The starting design was a 68-residue, three-helix minibinder against the single-stranded DNA-binding protein of Aerococcus.

Target sequence: MNQVQLIGRIVRDVTLQTVGQDQKKIVRNAIAVNNYRHHDKNANFIPIIAWNQRAQLMADYLQKGDEVGIVGHLHSYHYENQQGQTVHALEVVISELTFLRKKQNQSLTFDDLVGNPDEKIAQ

Starting design: GPEAHIKRIFEKAKTMTDPEEFESWMIANYFGMQEEYGEDSEATKLFEKLWNEFEPEQKAKIEAAAAQ

Predicted complex (target, then binder):
């Protein structure tokens, strides 16, 4: 079993790219997952990647700083750095997105109608 | 320099026979170029140009080898 579930904030501006001759859509970003210790304030920055339909959804609905829930799996890959060394890395390949926007003040209209009578307690 | 870096990436890519490994290698190194040199750098633009020229040829070679 290879599954990852995270809730966090999008780290960078969301850029939709098209790559390869198949013109696959891709979004690469990171999700900031807070450490609960708060004192050192070091977030864990987890690299994420989305393909095709999911990449398009991210580009359409998410921006830097937005809170998102993700389900995906770890994908290991390697590349060569400038010094000619092989670098091994991990990223989360997104399979599901849950858009966790900042809460709207949905109860504001209730307060306008009921909880804020303009009356000085009648007396 | 960035040209030698790019050359090493493509030399290794030529040895790959698995299409998914090849694509993963090229994509990972493209984003590595962006991080190392910048998204709009001459090095990143050169890599992307060469990748677009290289990928059809390499995919054709992989496909032809599998058919043999």
């Amino acid at each position: 079993m290879n599954q990852v579930q995270l809730i966090g904030r999008i780290v960078r501006d969301v850029t939709l790219q098209t790559v390869g001759q198949d013109q696959k859509k891709i979004v690469r970003n990171a999700i900031a997952v807070n450490n609960y210790r708060h004192h050192d304030k070091n977030a864990n920055f987890i690299p994420i990647i989305a393909w095709n339909q999911r990449a398009q959804l991210m580009a359409d609905y998410l921006q830097k700083g937005d809170e998102v829930g993700i389900v995906g799996h770890l994908h290991s890959y390697h590349y060569e750095n400038q010094q000619g060394q092989t670098v091994h890395a991990l990223e989360v390949v997104i399979s599901e997105l849950t858009f966790l926007r900042k809460k709207q003040n949905q109860s504001l209209t209730f307060d306008d109608l009921v909880g804020n009578p303009d009356e000085k307690i009648a007396q | 320099g960035p040209e030698a870096h790019i050359k090493r990436i493509f030399e290794k890519a030529k040895t790959m026979t698995d299409p998914e490994e090849f694509e993963s290698w090229m994509i990972a190194n493209y984003f590595g170029m962006q991080e190392e040199y910048g998204e709009d750098s001459e090095a990143t633009k050169l890599f992307e140009k060469l990748w677009n020229e290289f990928e059809p040829e390499q995919k054709a070679k992989i496909e032809a080898a599998a058919a043999q």

All structures and binding effects described here came from computation rather than measurement.

The binder's helix 2 lay across the target's strands. Its I27 and F31 rested on a patch including target V19, I26, R28 and W51, while its W25, A28 and N29 followed target Y77 to E80. From helix 1, H5 and R8 met the stretch from target E80 to Q82. Helix 3 set the binder's own W51 against target V19. Below, residues belong to the binder unless marked as the target's.

## Mutant 1: R8→K + E55→Q

The R8→K + E55→Q variant looked, in prediction, like neither a better nor a worse binder than the starting design. R8 had formed a salt bridge with target E80 and a hydrogen bond to the backbone of target Q82, whereas lysine only grazed target E80. Q55 kept the hydrogen bond to the backbone of target Q21, which apparently needed no charge. Neither mutation was kept.

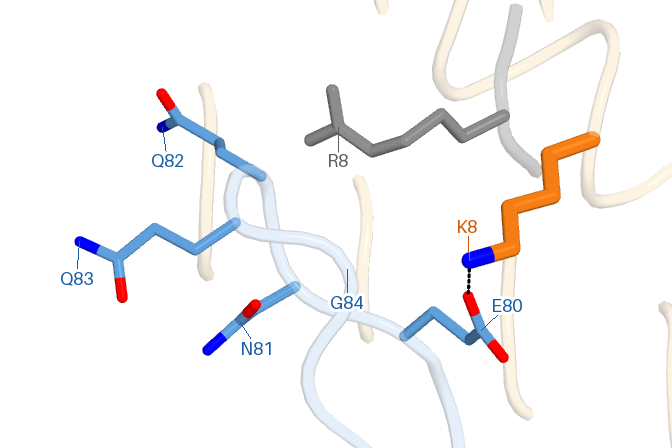
R8→K near target E80, N81 and Q82, with the old side chain gray, the new one orange and target residues blue. Each close-up shows one of several predicted models, with close polar atoms joined by dashes; a bond that most other predictions lack is treated as absent in the text.

## Mutant 2: I9→Y + A28→V

Grafting I9→Y + A28→V onto the running best loosened its predicted grip. A28 had sat against target Y77 and Y79, and I9, in helix 1, had only brushed target E80. The mutant could not be placed reliably. A branched valine may have crowded the tyrosines, though the larger residue at position 9 could also have been responsible.

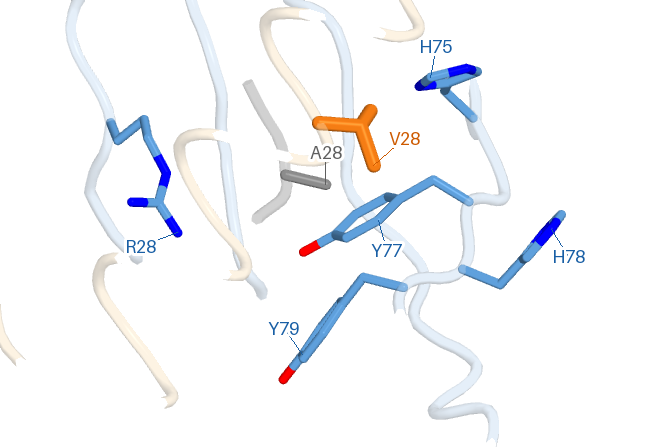
A28→V beside target Y77, H78 and Y79.

## Mutant 3: E23→T + E36→R

Once E23→T + E36→R was introduced, the computed interaction weakened, leaving no dependable pose. At opposite ends of helix 2, E23 had formed a salt bridge with target K24 and E36 had leaned on target Q82. Threonine cannot supply that charge pairing, and arginine brings more length and the opposite charge, so either could have hurt.

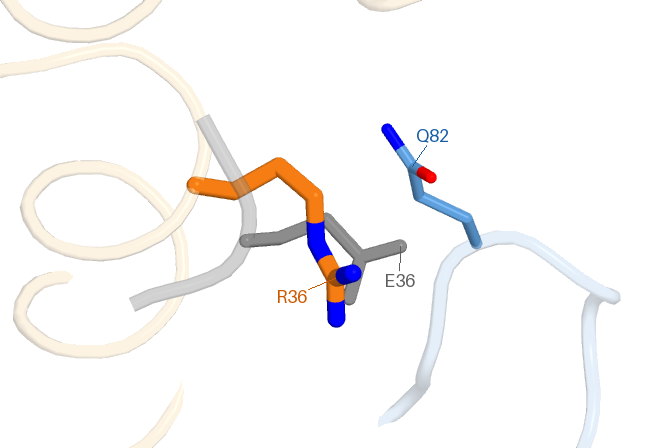
E36→R beside target Q82.

## Mutant 4: K12→R + F31→E

With K12→R + F31→E, the binder was predicted to hold the target less firmly, and its placement became uncertain. K12 had only skimmed target H78 and T86, but F31 had nestled against target Q17, I26 and R28. Putting a carboxylate on that partly hydrophobic patch seemed the likelier cost, despite the nearby arginine.

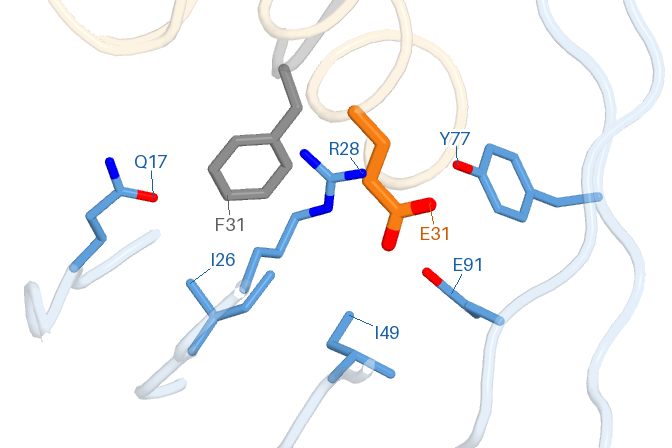
F31→E among target Q17, I26, R28, I49 and E91.

## Mutant 5: E23→H + E55→Y

Modelling suggested that E23→H + E55→Y loosened binding relative to the running best. The mutations replaced the salt-bridge partner of target K24 and the helix 3 side chain that bonded to the backbone of target Q21. No trustworthy pose emerged. As in mutant 3, losing the charge at position 23 was a plausible but unisolated cause.

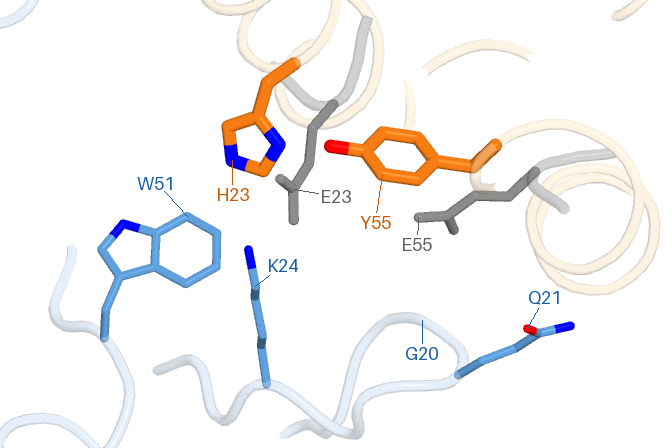
E23→H + E55→Y near target G20, Q21 and K24.

## Mutant 6: R8→E + W51→F

The R8→E + W51→F variant looked like a worse binder in prediction, with no well-defined pose. Glutamate replaced the salt-bridge partner of target E80 with a like charge, which probably repelled it. Phenylalanine shrank the ring that had rested on target V19, and its share of the effect could not be separated.

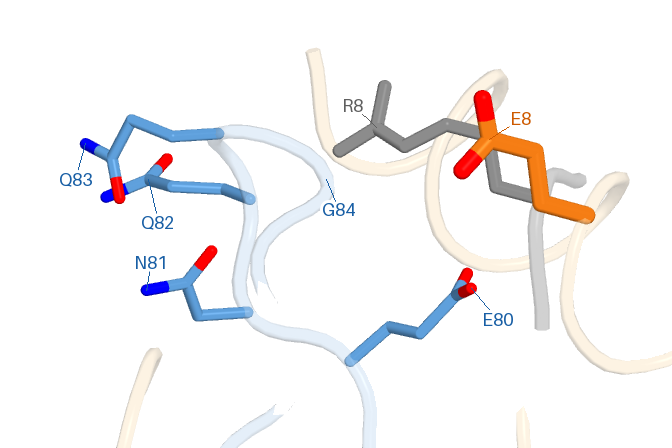
R8→E near target E80, N81 and Q82.

## Mutant 7: A28→G + F31→Q

Grafting A28→G + F31→Q onto the running best left its predicted grip about the same. Glycine made only light contact with target Y77 to Y79. Q31 gave up target Q17 and I26, lay against target R28 and Y77, and hydrogen-bonded to target E91. Nearby, Y30 bonded to target Q17, and Q34 and E35 engaged target R28. The polar gains may have offset the lost ring, but the pair was not kept.

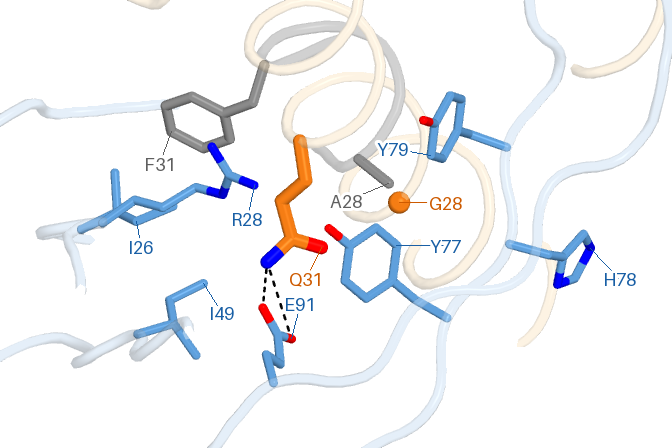
A28→G + F31→Q among target R28, Y77, Y79 and E91.

## Mutant 8: F31→Y + Q34→N

Once F31→Y + Q34→N was introduced, the predicted interaction weakened and the docking became unclear. Tyrosine added a hydroxyl to the ring beside target I26 and R28, where it may have lacked room. Asparagine shortened a side chain that had scarcely reached target Q17. The starting design remained the running best.

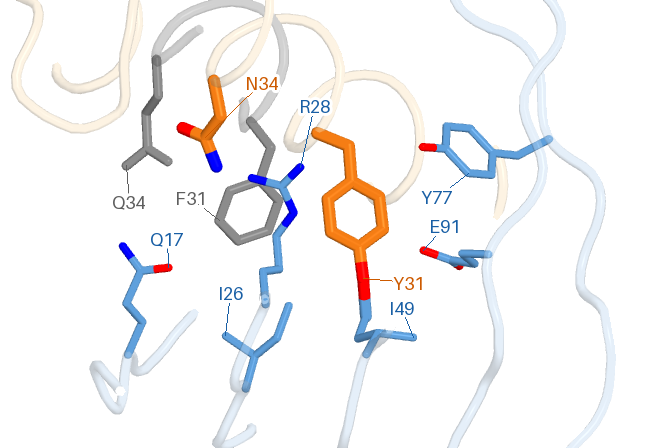
F31→Y + Q34→N near target Q17, I26 and R28.

## Mutant 9: E35→N + E48→L

With E35→N + E48→L, the binder was predicted to hold the target far more firmly. Neither glutamate had made a lasting contact. In helix 2, N35 now hydrogen-bonded to target R28 and Y77 and rested on target Y79, while L48, in helix 3, lightly touched target V19. F31 gained packing on target I49 and W51, although W25 slipped off target H78 and Y79.

A short amide that both donates and accepts hydrogen bonds seemed well suited to this arginine and tyrosine, and leucine offered the valine a nonpolar neighbour. Their contributions were not separated, and both were carried forward.

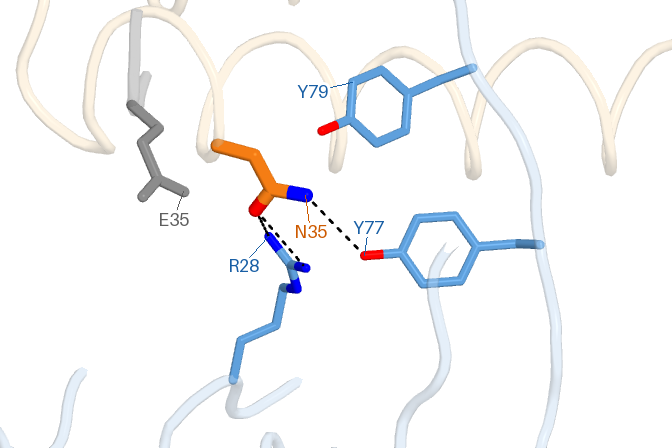
E35→N beside target R28, Y77 and Y79.

## Mutant 10: H5→L + Q34→W

The modelled complex suggested that H5→L + Q34→W loosened binding relative to the new running best. H5 had hydrogen-bonded to the backbone of target E80 and N81, and Q34 to target Q17 and R28. Leucine merely lay against target E80 and tryptophan against target R28, while R8 and N29 also lost bonds to the target backbone. Nonpolar contact apparently did not repay the missing hydrogen bonds.

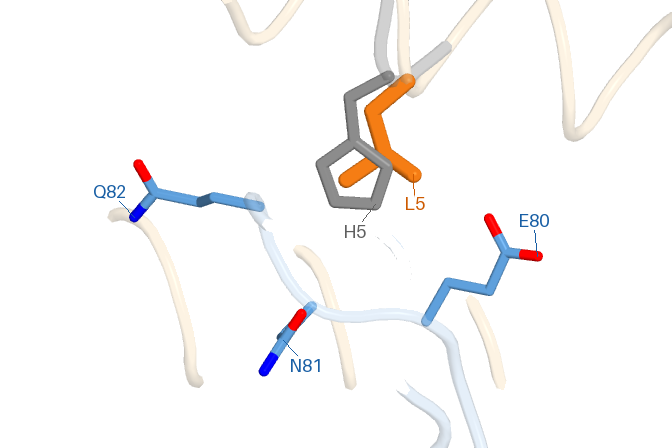
H5→L beside target E80, N81 and Q82.

## Mutant 11: H5→Q + G32→A

The H5→Q + G32→A variant looked like a far worse binder in prediction and could not be positioned with confidence. Glutamine may not have reproduced the geometry of histidine's bonds to the target backbone. G32 had lain just within reach of target Y79, so even an added methyl could have pushed helix 2 away.

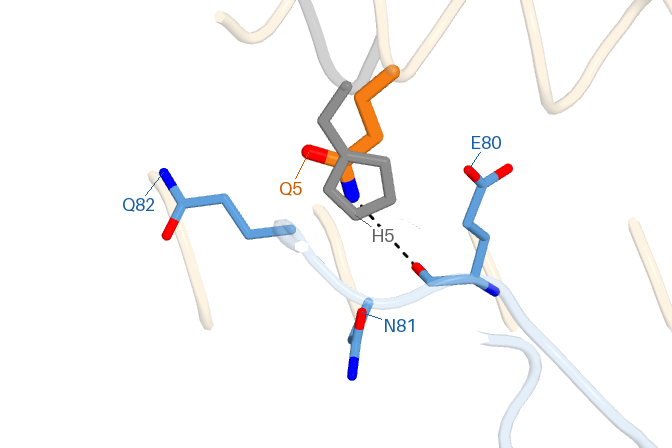
H5→Q beside target E80, N81 and Q82.

## Mutant 12: H5→L + E36→F

Grafting H5→L + E36→F onto the running best greatly loosened its predicted grip, and no reliable pose remained. By now E36 sat against target Y79, N81 and Q82 and hydrogen-bonded with the last of these. Making both positions hydrophobic probably stripped polar anchors from the same stretch of target.

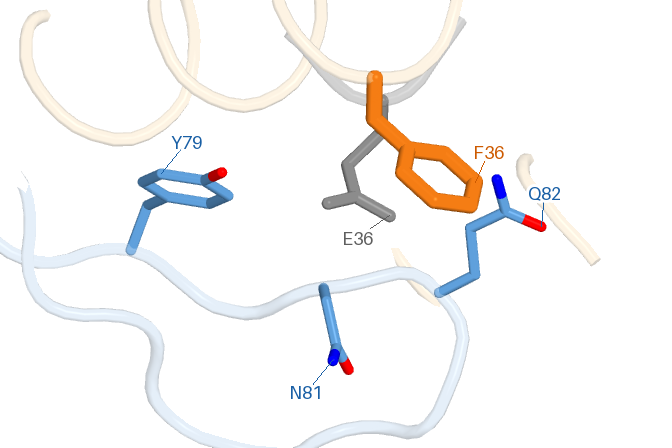
E36→F near target Y79, N81 and Q82, with the mutant laid onto the earlier design's pose.

## Mutant 13: S24→E + A28→G

Once S24→E + A28→G was introduced, the computed interaction strengthened. S24 had made no regular contact, whereas glutamate just reached target S76 and H78. Glycine exchanged packing on target Y77 for glancing contact along target Y77 to Y79. W25 regained target H78, and F31 added packing on target E91 and a backbone hydrogen bond to target R28, though Y30 and Q34 lost their bonds to target Q17. Removing the methyl may have let helix 2 settle differently, but neither mutation was tested alone. Both were carried forward.

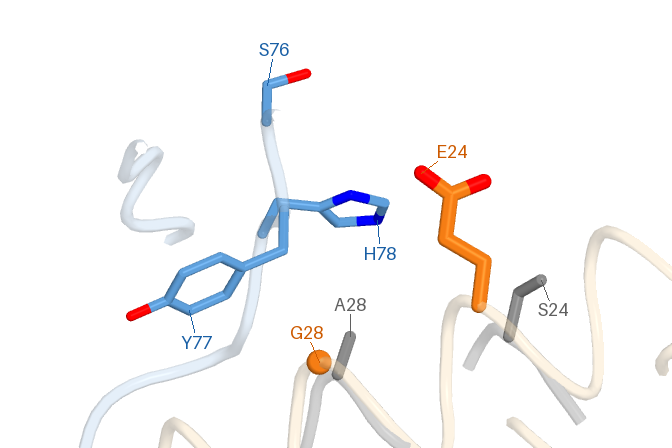
S24→E + A28→G beside target S76, Y77 and H78.

## Mutant 14: I27→F + F31→M

With I27→F + F31→M, the binder was expected to hold the target less firmly. I27 had rested on target W51, and phenylalanine spread onto target I26 and I49 as well. M31 gave up those isoleucines while keeping target R28, Y77 and E91. The patch stayed covered, so the contacts did not clearly explain the loss.

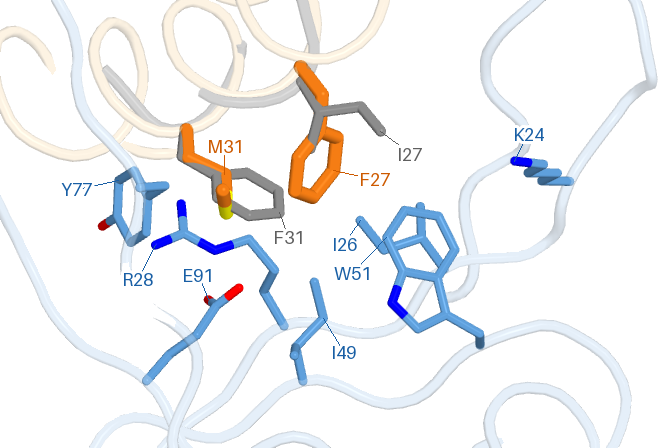
I27→F + F31→M among target I26, R28, I49 and W51.

## Mutant 15: E24→H + N52→S

The modelled complex suggested that E24→H + N52→S left binding essentially unchanged. Neither new side chain held a steady contact. The hydrogen bond from N52 to the backbone of target G20 disappeared, as did the salt bridge from K59 to target D22, suggesting that these helix 3 contacts were dispensable. The pair was not kept.

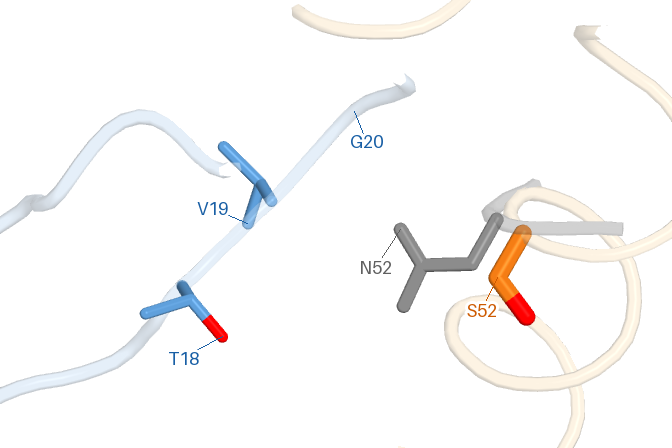
N52→S near target T18, V19 and G20.

## Mutant 16: G32→M + L48→Y

The G32→M + L48→Y variant was predicted to be a far worse binder than the running best, and its pose was unresolved. Methionine put a long side chain where glycine had skirted target Y79, and tyrosine replaced the leucine now seated on target V19. Crowding at either site was plausible.

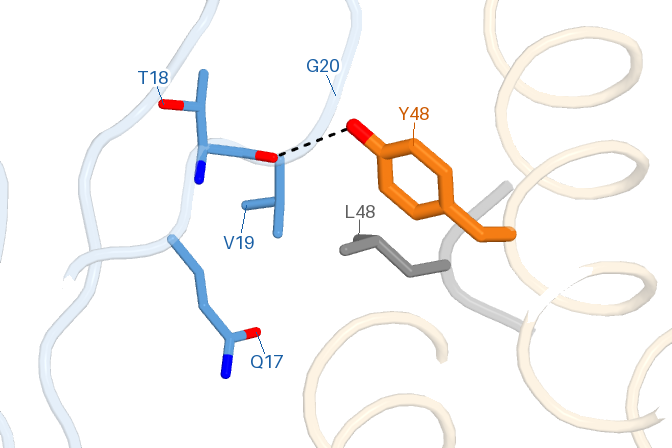
L48→Y near target Q17, T18, V19 and G20.

## Mutant 17: H5→E + W25→Y

Grafting H5→E + W25→Y onto the running best loosened its modelled grip. E5 still touched target Q82 but lost the bonds to the backbone of target E80 and N81, perhaps because a carboxylate cannot donate hydrogen bonds and is repelled by target E80. Y25 did not keep tryptophan's packing on target H78, and E36 lost some of its hold on target Q82. New hydrogen bonds to target Q17 evidently did not compensate.

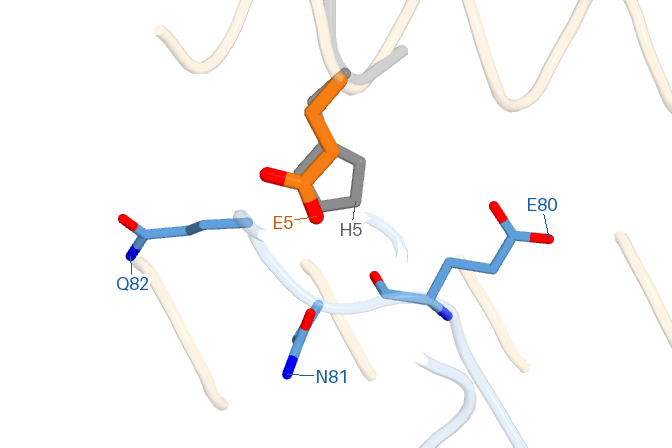
H5→E beside target E80, N81 and Q82.

## Mutant 18: F31→L + W51→F

Once F31→L + W51→F was introduced, the predicted interaction strengthened. L31 kept the backbone hydrogen bond to target R28 and the packing on target R28, I49 and Y77, while releasing target I26 and E91. F51 rested on target V19 as tryptophan had, and H5 gained packing on target E80. Smaller hydrophobic side chains may have fitted more easily, though the contacts alone did not account for the gain. Both mutations were kept.

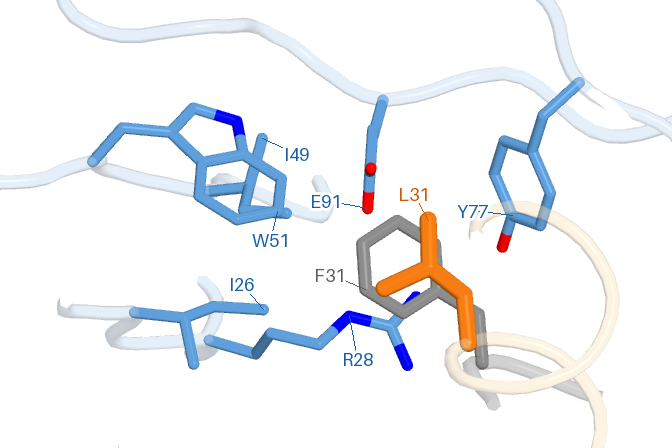
F31→L among target I26, R28, I49, Y77 and E91.

## The resulting design

Mutant 18 was the overall best, with a confidently modelled interface and far better predicted binding than the start. It carried S24→E + A28→G + F31→L + E35→N + E48→L + W51→F.

Final sequence: GPEAHIKRIFEKAKTMTDPEEFEEWMIGNYLGMQNEYGEDSEATKLFLKLFNEFEPEQKAKIEAAAAQ

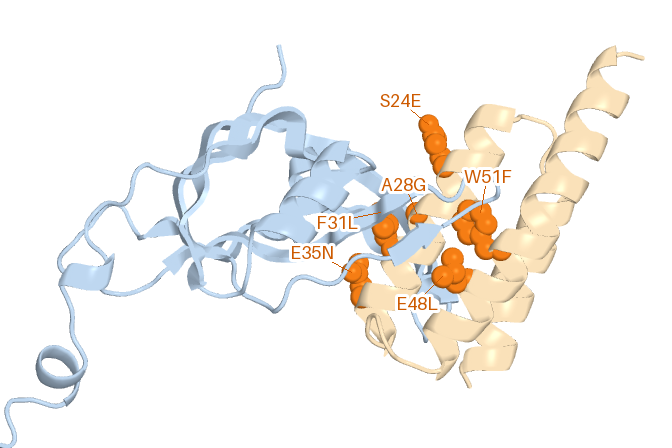
The whole final complex, with the target pale blue, the binder pale orange and side chains that differ from the start as orange spheres.

Because mutations came in pairs, preferences at single positions remained inferences. The predictions favored a helix 2 with glycine at 28 and 32 beside the target's tyrosines, isoleucine at 27 on target W51, leucine at 31 on target I49 and Y77, and amides at 34 and 35 bonding to target R28. They also favored histidine at 5 against the backbone of target E80 and N81, glutamate at 36 beside target Q82, glutamate at 23 opposite target K24, and leucine at 48 and phenylalanine at 51 over target V19.

They disfavored pairs that replaced H5, E23 or E36, put a negative charge at 8 or 31, or added bulk at 27, 28, 32 or 48. Overall, the predictions favored compact hydrophobic side chains on the target's nonpolar patches, room for its tyrosines, and well-placed hydrogen bonds around them.